Biochemist: The target is a DUF4351 domain-containing protein from Sporosarcina: MTLADQWREEGLQKGIEKGKQIGKEEALAEVAANQLTERFGKLPVDIKDAIMRADSIALGLLLSNIFRYESVEDVWKYIQ

The starting nanobody, numbered sequentially along its chain, is: QVQLVESGGGLVQAGGTLKLSCAASGSTSGIYTMAWYRQAPGKQRELVASINSRDYTYYADSVKGRFTISKDNAENTLYLRMNSLKPEDTAVYYCKAGTAYGNDPVEYWGQGTQVTVSS

Structural biologist: All structures and outcomes here are computed predictions, untested by experiment.

Biochemist: The first step is Asn52→Glu/Asp104→Ile in the binder. What do those residues touch?

Structural biologist: Asn52, in CDR2, hydrogen-bonds to the target's Arg53 backbone, and Asp104, in CDR3, grazes its Leu61. The pair is predicted to weaken binding greatly. No reliable pose emerges, so the cause is unclear.

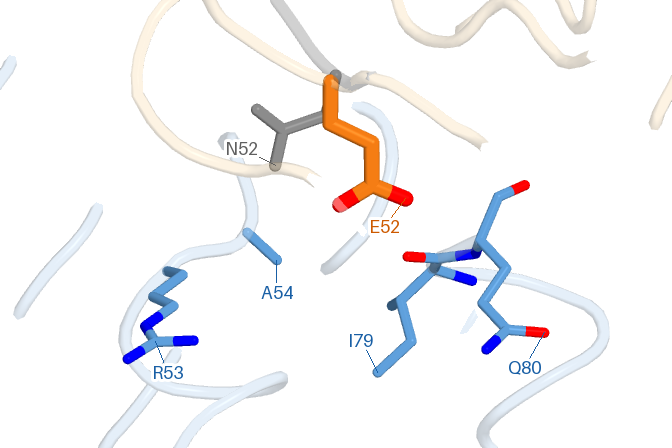
Asn52→Glu overlaid on the earlier pose near Arg53 and Ala54, with the old side chain gray, the new orange and target residues blue. Here and below, any dashes link polar atoms that lie close in one sampled model; some don't hold up in repeat predictions, and the text doesn't count them.

Biochemist: What about Asn52→Glu/Ala100→Phe?

Structural biologist: Besides Asn52, this replaces a CDR3 alanine resting against the target's Leu61. It underperforms badly in silico, again with no dependable placement.

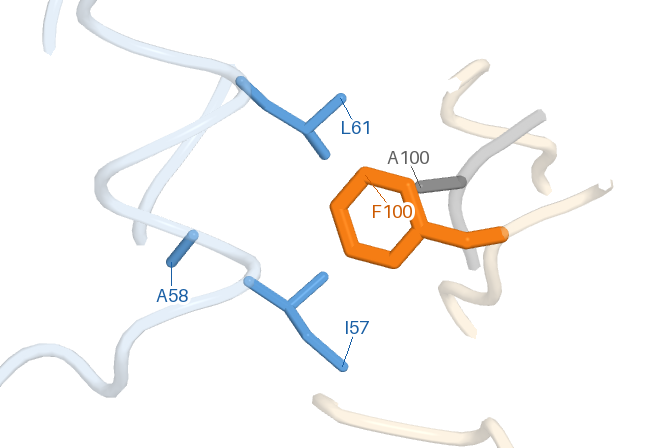
Ala100→Phe overlaid on the earlier pose near target Ile57, Ala58 and Leu61.

Biochemist: And Asn52→Tyr/Ala100→Ile, at the same two contacts?

Structural biologist: That is predicted to destabilize the complex severely, leaving the pose uncertain. Larger residues may disrupt Asn52's backbone bond, but position 52 never changes alone.

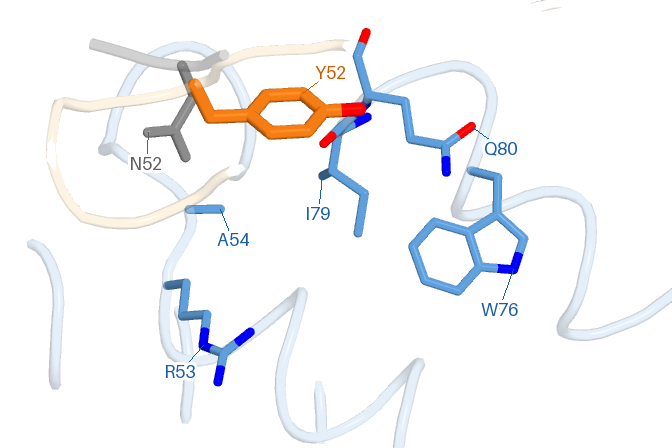
Asn52→Tyr overlaid on the earlier pose near target Arg53, Ala54 and Ile79.

Biochemist: How does Thr99→Asp/Gly102→Trp fare?

Structural biologist: Both original CDR3 residues skim the target's Leu61. The variant is predicted to weaken binding sharply and finds no convincing pose. Charge or bulk may strain the loop.

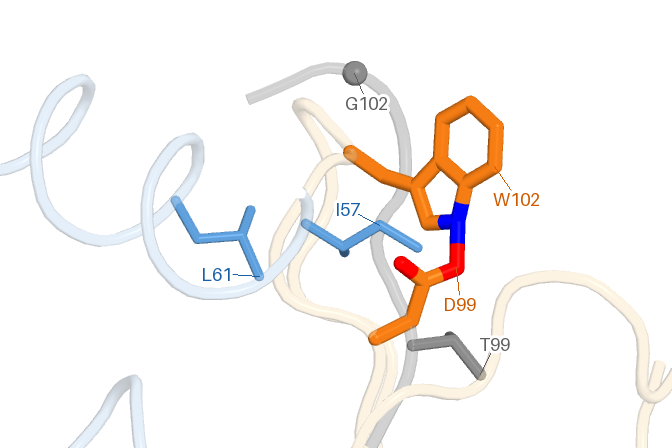
Thr99→Asp/Gly102→Trp overlaid on the earlier pose near target Ile57 and Leu61.

Biochemist: Next is Thr33→Ile/Gly98→Lys.

Structural biologist: Thr33, in CDR1, brushes the target's terminal Gln80, while Gly98, in CDR3, has no lasting contact. This outperforms the start in silico and becomes the best design so far. Ile33 nestles against the target's Ile79 and Gln80, and Lys98 hydrogen-bonds to the backbone of its Lys77 and Gln80, although binder Pro105 loses Leu61. Hydrophobic packing and an amine suited to exposed helix-end carbonyls could both contribute.

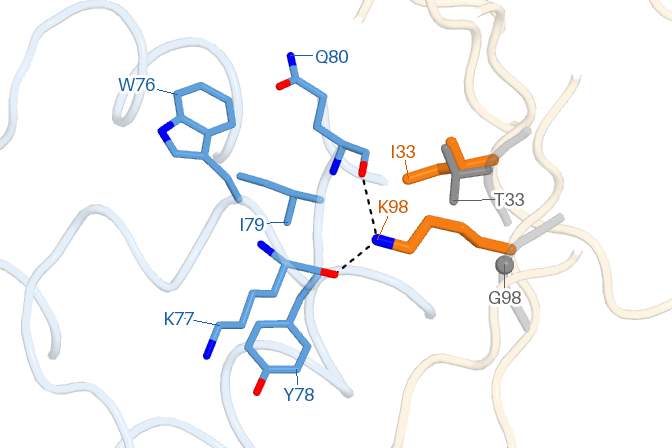
Thr33→Ile/Gly98→Lys beside target Lys77, Ile79 and Gln80.

Biochemist: On that background, what about Arg54→Thr/Asp104→Val?

Structural biologist: Arg54, in CDR2, forms a salt bridge with the target's Glu25 and hydrogen-bonds to its backbone from Met52 to Ala54. Asp104 grazes target Leu61 and Asn65. Predicted binding weakens. Thr54 only leans on the target's Asp55 and Val104 skims Leu61, so losing arginine's reach and charge is the likely cost.

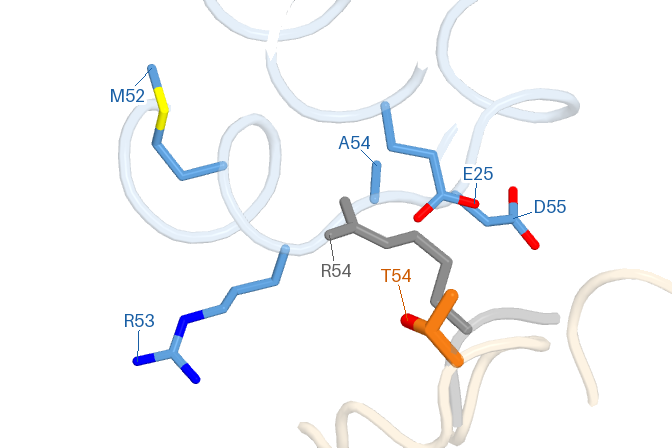
Arg54→Thr near target Glu25, Arg53 and Asp55.

Biochemist: And Tyr56→Ser/Pro105→Ala?

Structural biologist: Tyr56, in CDR2, lies against the target's Arg53, and Pro105, in CDR3, against its Tyr78. The pair is predicted to stabilize the complex and is carried forward. Ser56 hardly reaches Arg53, but binder Tyr58 now packs there. Ala105 keeps Tyr78, and binder Lys98 settles against Lys77 and Gln80, while Arg54 and Ala100 lose some packing. Smaller residues may let their neighbours seat better.

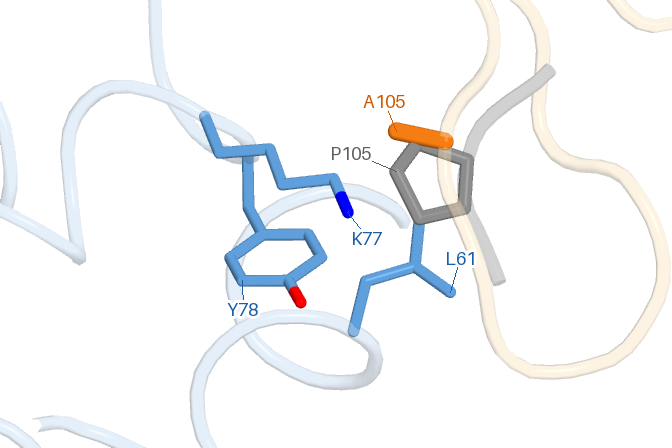
Pro105→Ala near target Leu61, Lys77 and Tyr78.

Biochemist: What happens with Tyr32→Leu/Asp104→Ser?

Structural biologist: Tyr32, in CDR1, covers the target's Ile57, Ala58, Leu61 and Tyr78 and hydrogen-bonds to the Tyr78 backbone. Asp104 now has a salt bridge with target Lys77. The variant falls far behind the best design so far in silico. Leu32 retains only Ile57, and Ser104 loses the bridge. Either the missing ring or the missing charge could be responsible.

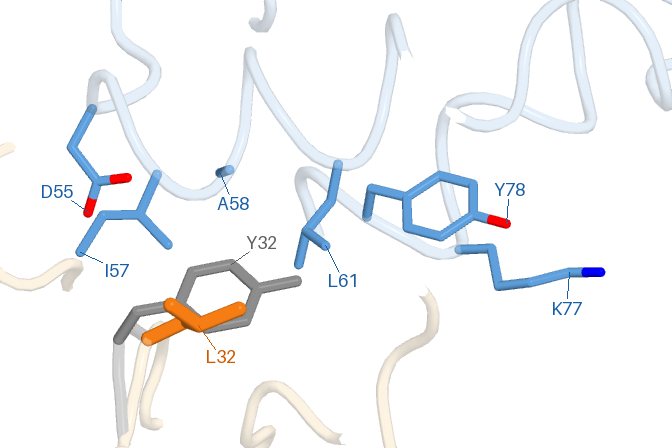
Tyr32→Leu near target Ile57, Ala58, Leu61 and Tyr78.

Biochemist: How about Ile33→Leu/Ala105→Phe?

Structural biologist: Ile33 contacts the target's Ile79 and Gln80, and Ala105 its Tyr78. The change is predicted to weaken binding. Leu33 loses Ile79, and although Phe105 adds Lys77, binder Lys98 stops packing against Lys77 and Gln80. Branching may matter at 33, or the ring may displace Lys98.

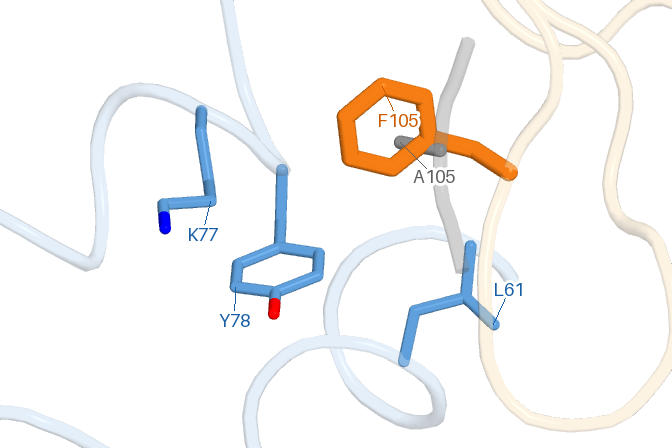
Ala105→Phe beside target Lys77 and Tyr78.

Biochemist: And Ala100→Trp/Asp104→His?

Structural biologist: Ala100 lightly touches the target's Ile57 and Leu61, while Asp104 pairs with its Lys77. This underperforms in silico. Trp100 packs against both hydrophobic residues, but His104 gives up the salt bridge, which the added packing apparently cannot repay.

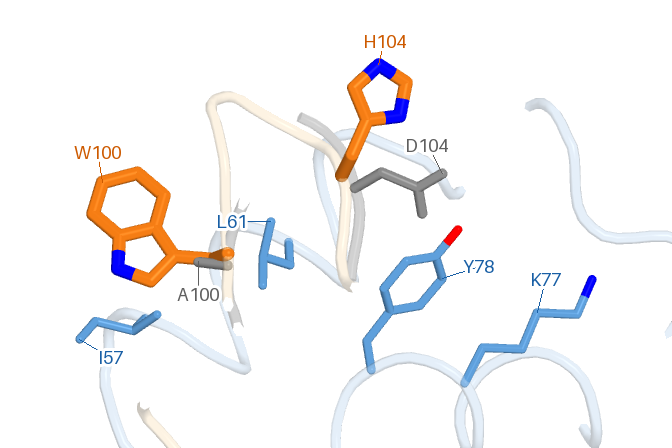
Ala100→Trp/Asp104→His near target Ile57, Leu61 and Lys77.

Biochemist: What does Lys96→Tyr/Ala100→Asn do?

Structural biologist: Lys96, at the base of CDR3, hydrogen-bonds to the target's Gln80 backbone, and Ala100 skims its Ile57 and Leu61. The mutations are predicted to destabilize the complex. Tyr96 packs against Gln80 without that bond, and Asn100 meets Leu61. Binder Tyr37 gains a bond to Gln80, but Lys98 shifts its bonds and Arg54 loses some. The target's chain end may prefer lysine's positive charge.

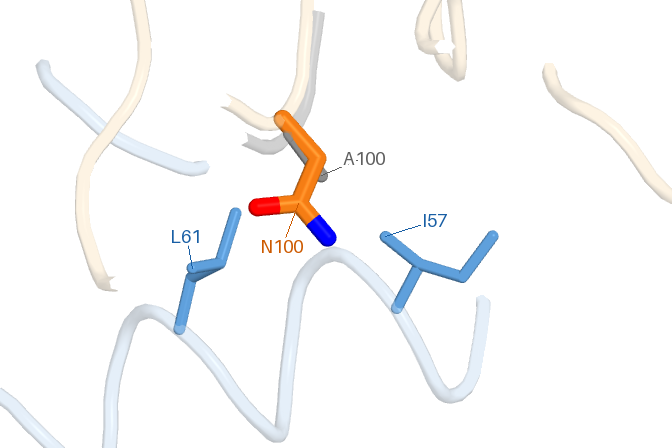
Ala100→Asn near target Ile57 and Leu61.

Biochemist: Then Tyr58→Phe/Ala105→Glu?

Structural biologist: Tyr58, in CDR2, rests on the target's Arg53, and Ala105 on its Tyr78. In silico, the pair underperforms. Phe58 leaves Arg53, and Glu105 packs against Lys77 and Tyr78 without a salt bridge. Binder Ser56 and Thr57 gain bonds to Arg53, but Tyr32, Arg54 and Lys96 each lose one to the target's backbone, suggesting a less favorable seating.

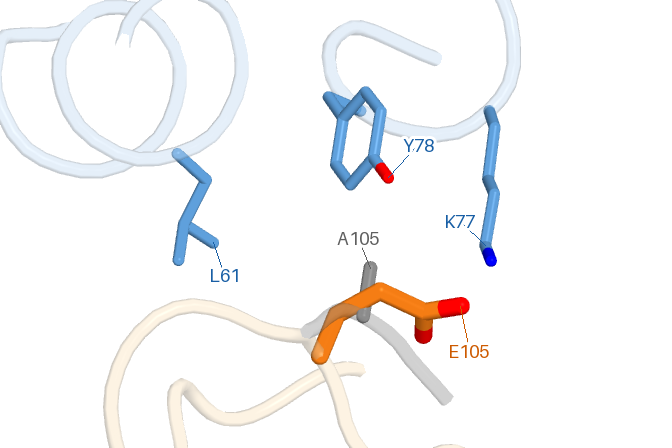
Ala105→Glu beside target Lys77 and Tyr78.

Biochemist: What about Ile33→Ala/Gly102→Ala?

Structural biologist: Ile33 sits against the target's Ile79 and Gln80, and Gly102 grazes its Leu61. Predicted binding weakens substantially. Neither alanine holds a steady contact. Ala33 is probably too short, and the loop may also need glycine's flexibility.

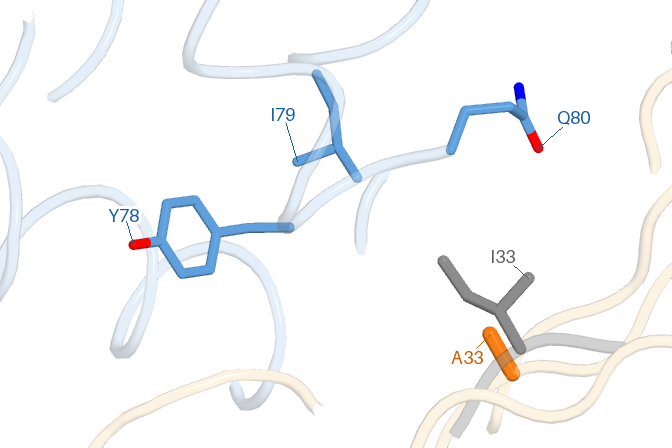
Ile33→Ala near target Ile79 and Gln80.

Biochemist: And Gly102→Ser/Ala105→Arg?

Structural biologist: The originals brush the target's Leu61 and pack against its Tyr78, respectively. A large destabilization of the complex is predicted, with no trustworthy pose. Arginine might be repelled by target Lys77, though every variant replacing Gly102 also fares poorly.

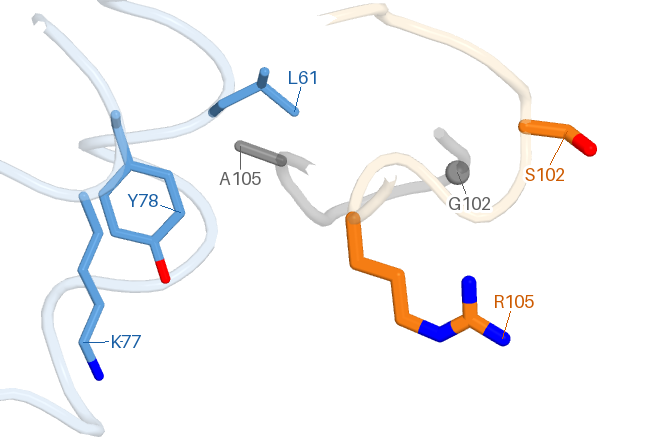
Gly102→Ser/Ala105→Arg near target Leu61, Lys77 and Tyr78.

Biochemist: How does Tyr32→His/Arg54→Asp compare?

Structural biologist: Tyr32 spans the target's hydrophobic patch around Leu61, and Arg54 bridges to its Glu25. The variant underperforms heavily in silico and has no reliable placement. Histidine is smaller and more polar, and aspartate would face target Glu25 and Asp55, so both plausibly hurt.

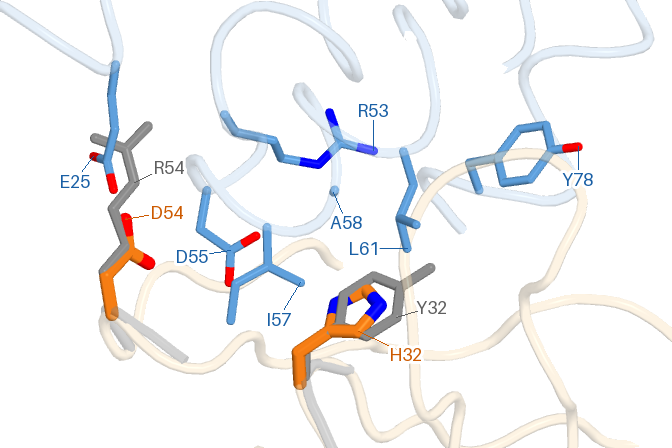
Tyr32→His/Arg54→Asp overlaid on the earlier pose near target Glu25, Asp55, Leu61 and Tyr78.

Biochemist: Next comes Tyr58→Gly/Asp104→Ile.

Structural biologist: Tyr58 lies on the target's Arg53, and Asp104 pairs with its Lys77. This is predicted to weaken binding greatly. Gly58 makes no stable contact, Ile104 merely grazes Leu61, and binder Lys98 loses packing. Losing both ring and salt bridge probably loosens two separate parts of the interface.

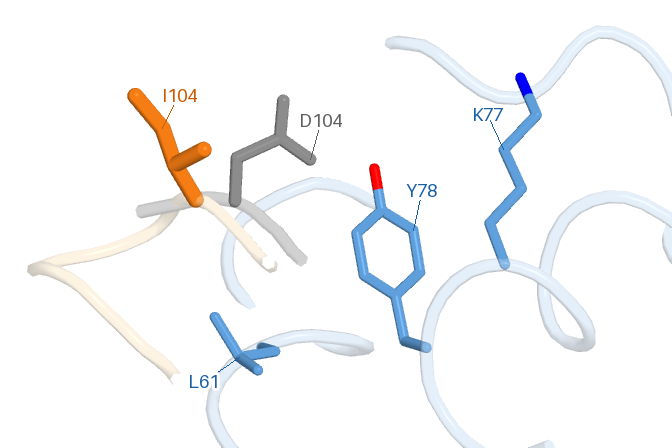
Asp104→Ile near target Leu61, Lys77 and Tyr78.

Biochemist: And Ser53→Thr/Glu107→Asp?

Structural biologist: Ser53, in CDR2, hydrogen-bonds to the target's Asp55 through side chain and backbone, while Glu107, in CDR3, has no steady contact. The pair is predicted to strengthen binding and is kept. Thr53 retains the side-chain bond, Asp107 stays clear of the target, and binder Arg54 and Lys98 each shed a contact. The contacts don't explain the gain.

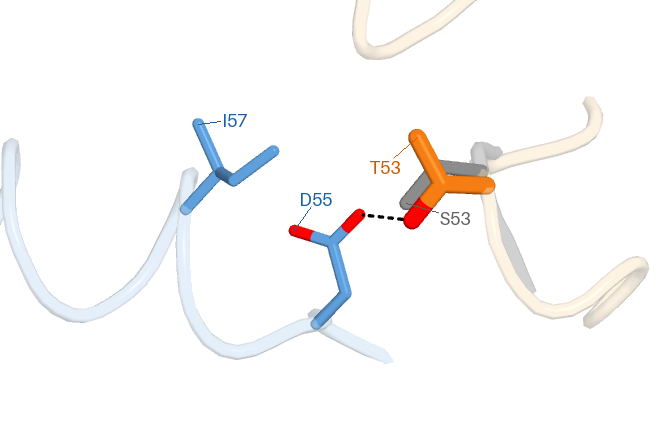
Ser53→Thr near target Asp55 and Ile57.

Biochemist: Which design is best overall?

Structural biologist: The one carrying Thr33→Ile/Ser53→Thr/Tyr56→Ser/Gly98→Lys/Pro105→Ala/Glu107→Asp, which far outperforms the start in silico and has a confidently modelled interface: QVQLVESGGGLVQAGGTLKLSCAASGSTSGIYIMAWYRQAPGKQRELVASINTRDSTYYADSVKGRFTISKDNAENTLYLRMNSLKPEDTAVYYCKAKTAYGNDAVDYWGQGTQVTVSS

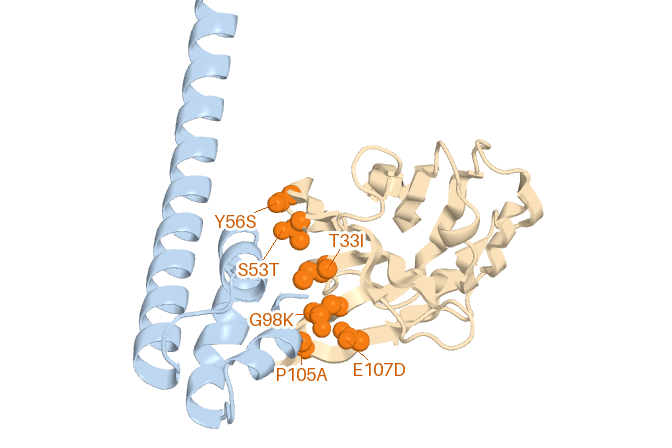
The final complex, with the target pale blue, the binder pale orange and side chains differing from the start as orange spheres.

Biochemist: What does this target want from a binder?

Structural biologist: Mutations come in pairs, so individual preferences are inferences. The predictions favor tyrosine at binder position 32 over the target's Ile57, Ala58, Leu61 and Tyr78, and isoleucine at 33 against its Ile79. Lysines at 96 and 98 bond to the target's C-terminal backbone, and aspartate at 104 pairs with its Lys77. In CDR2, the predictions favor Arg54 opposite target Glu25, a hydroxyl at 53 for target Asp55, and Asn52 and Tyr58 at target Arg53. Small residues suit binder positions 56, 100, 102 and 105. Avoid enlarging Asn52 or Gly102, shrinking Tyr32 or Ile33, or trading the salt bridges for extra packing.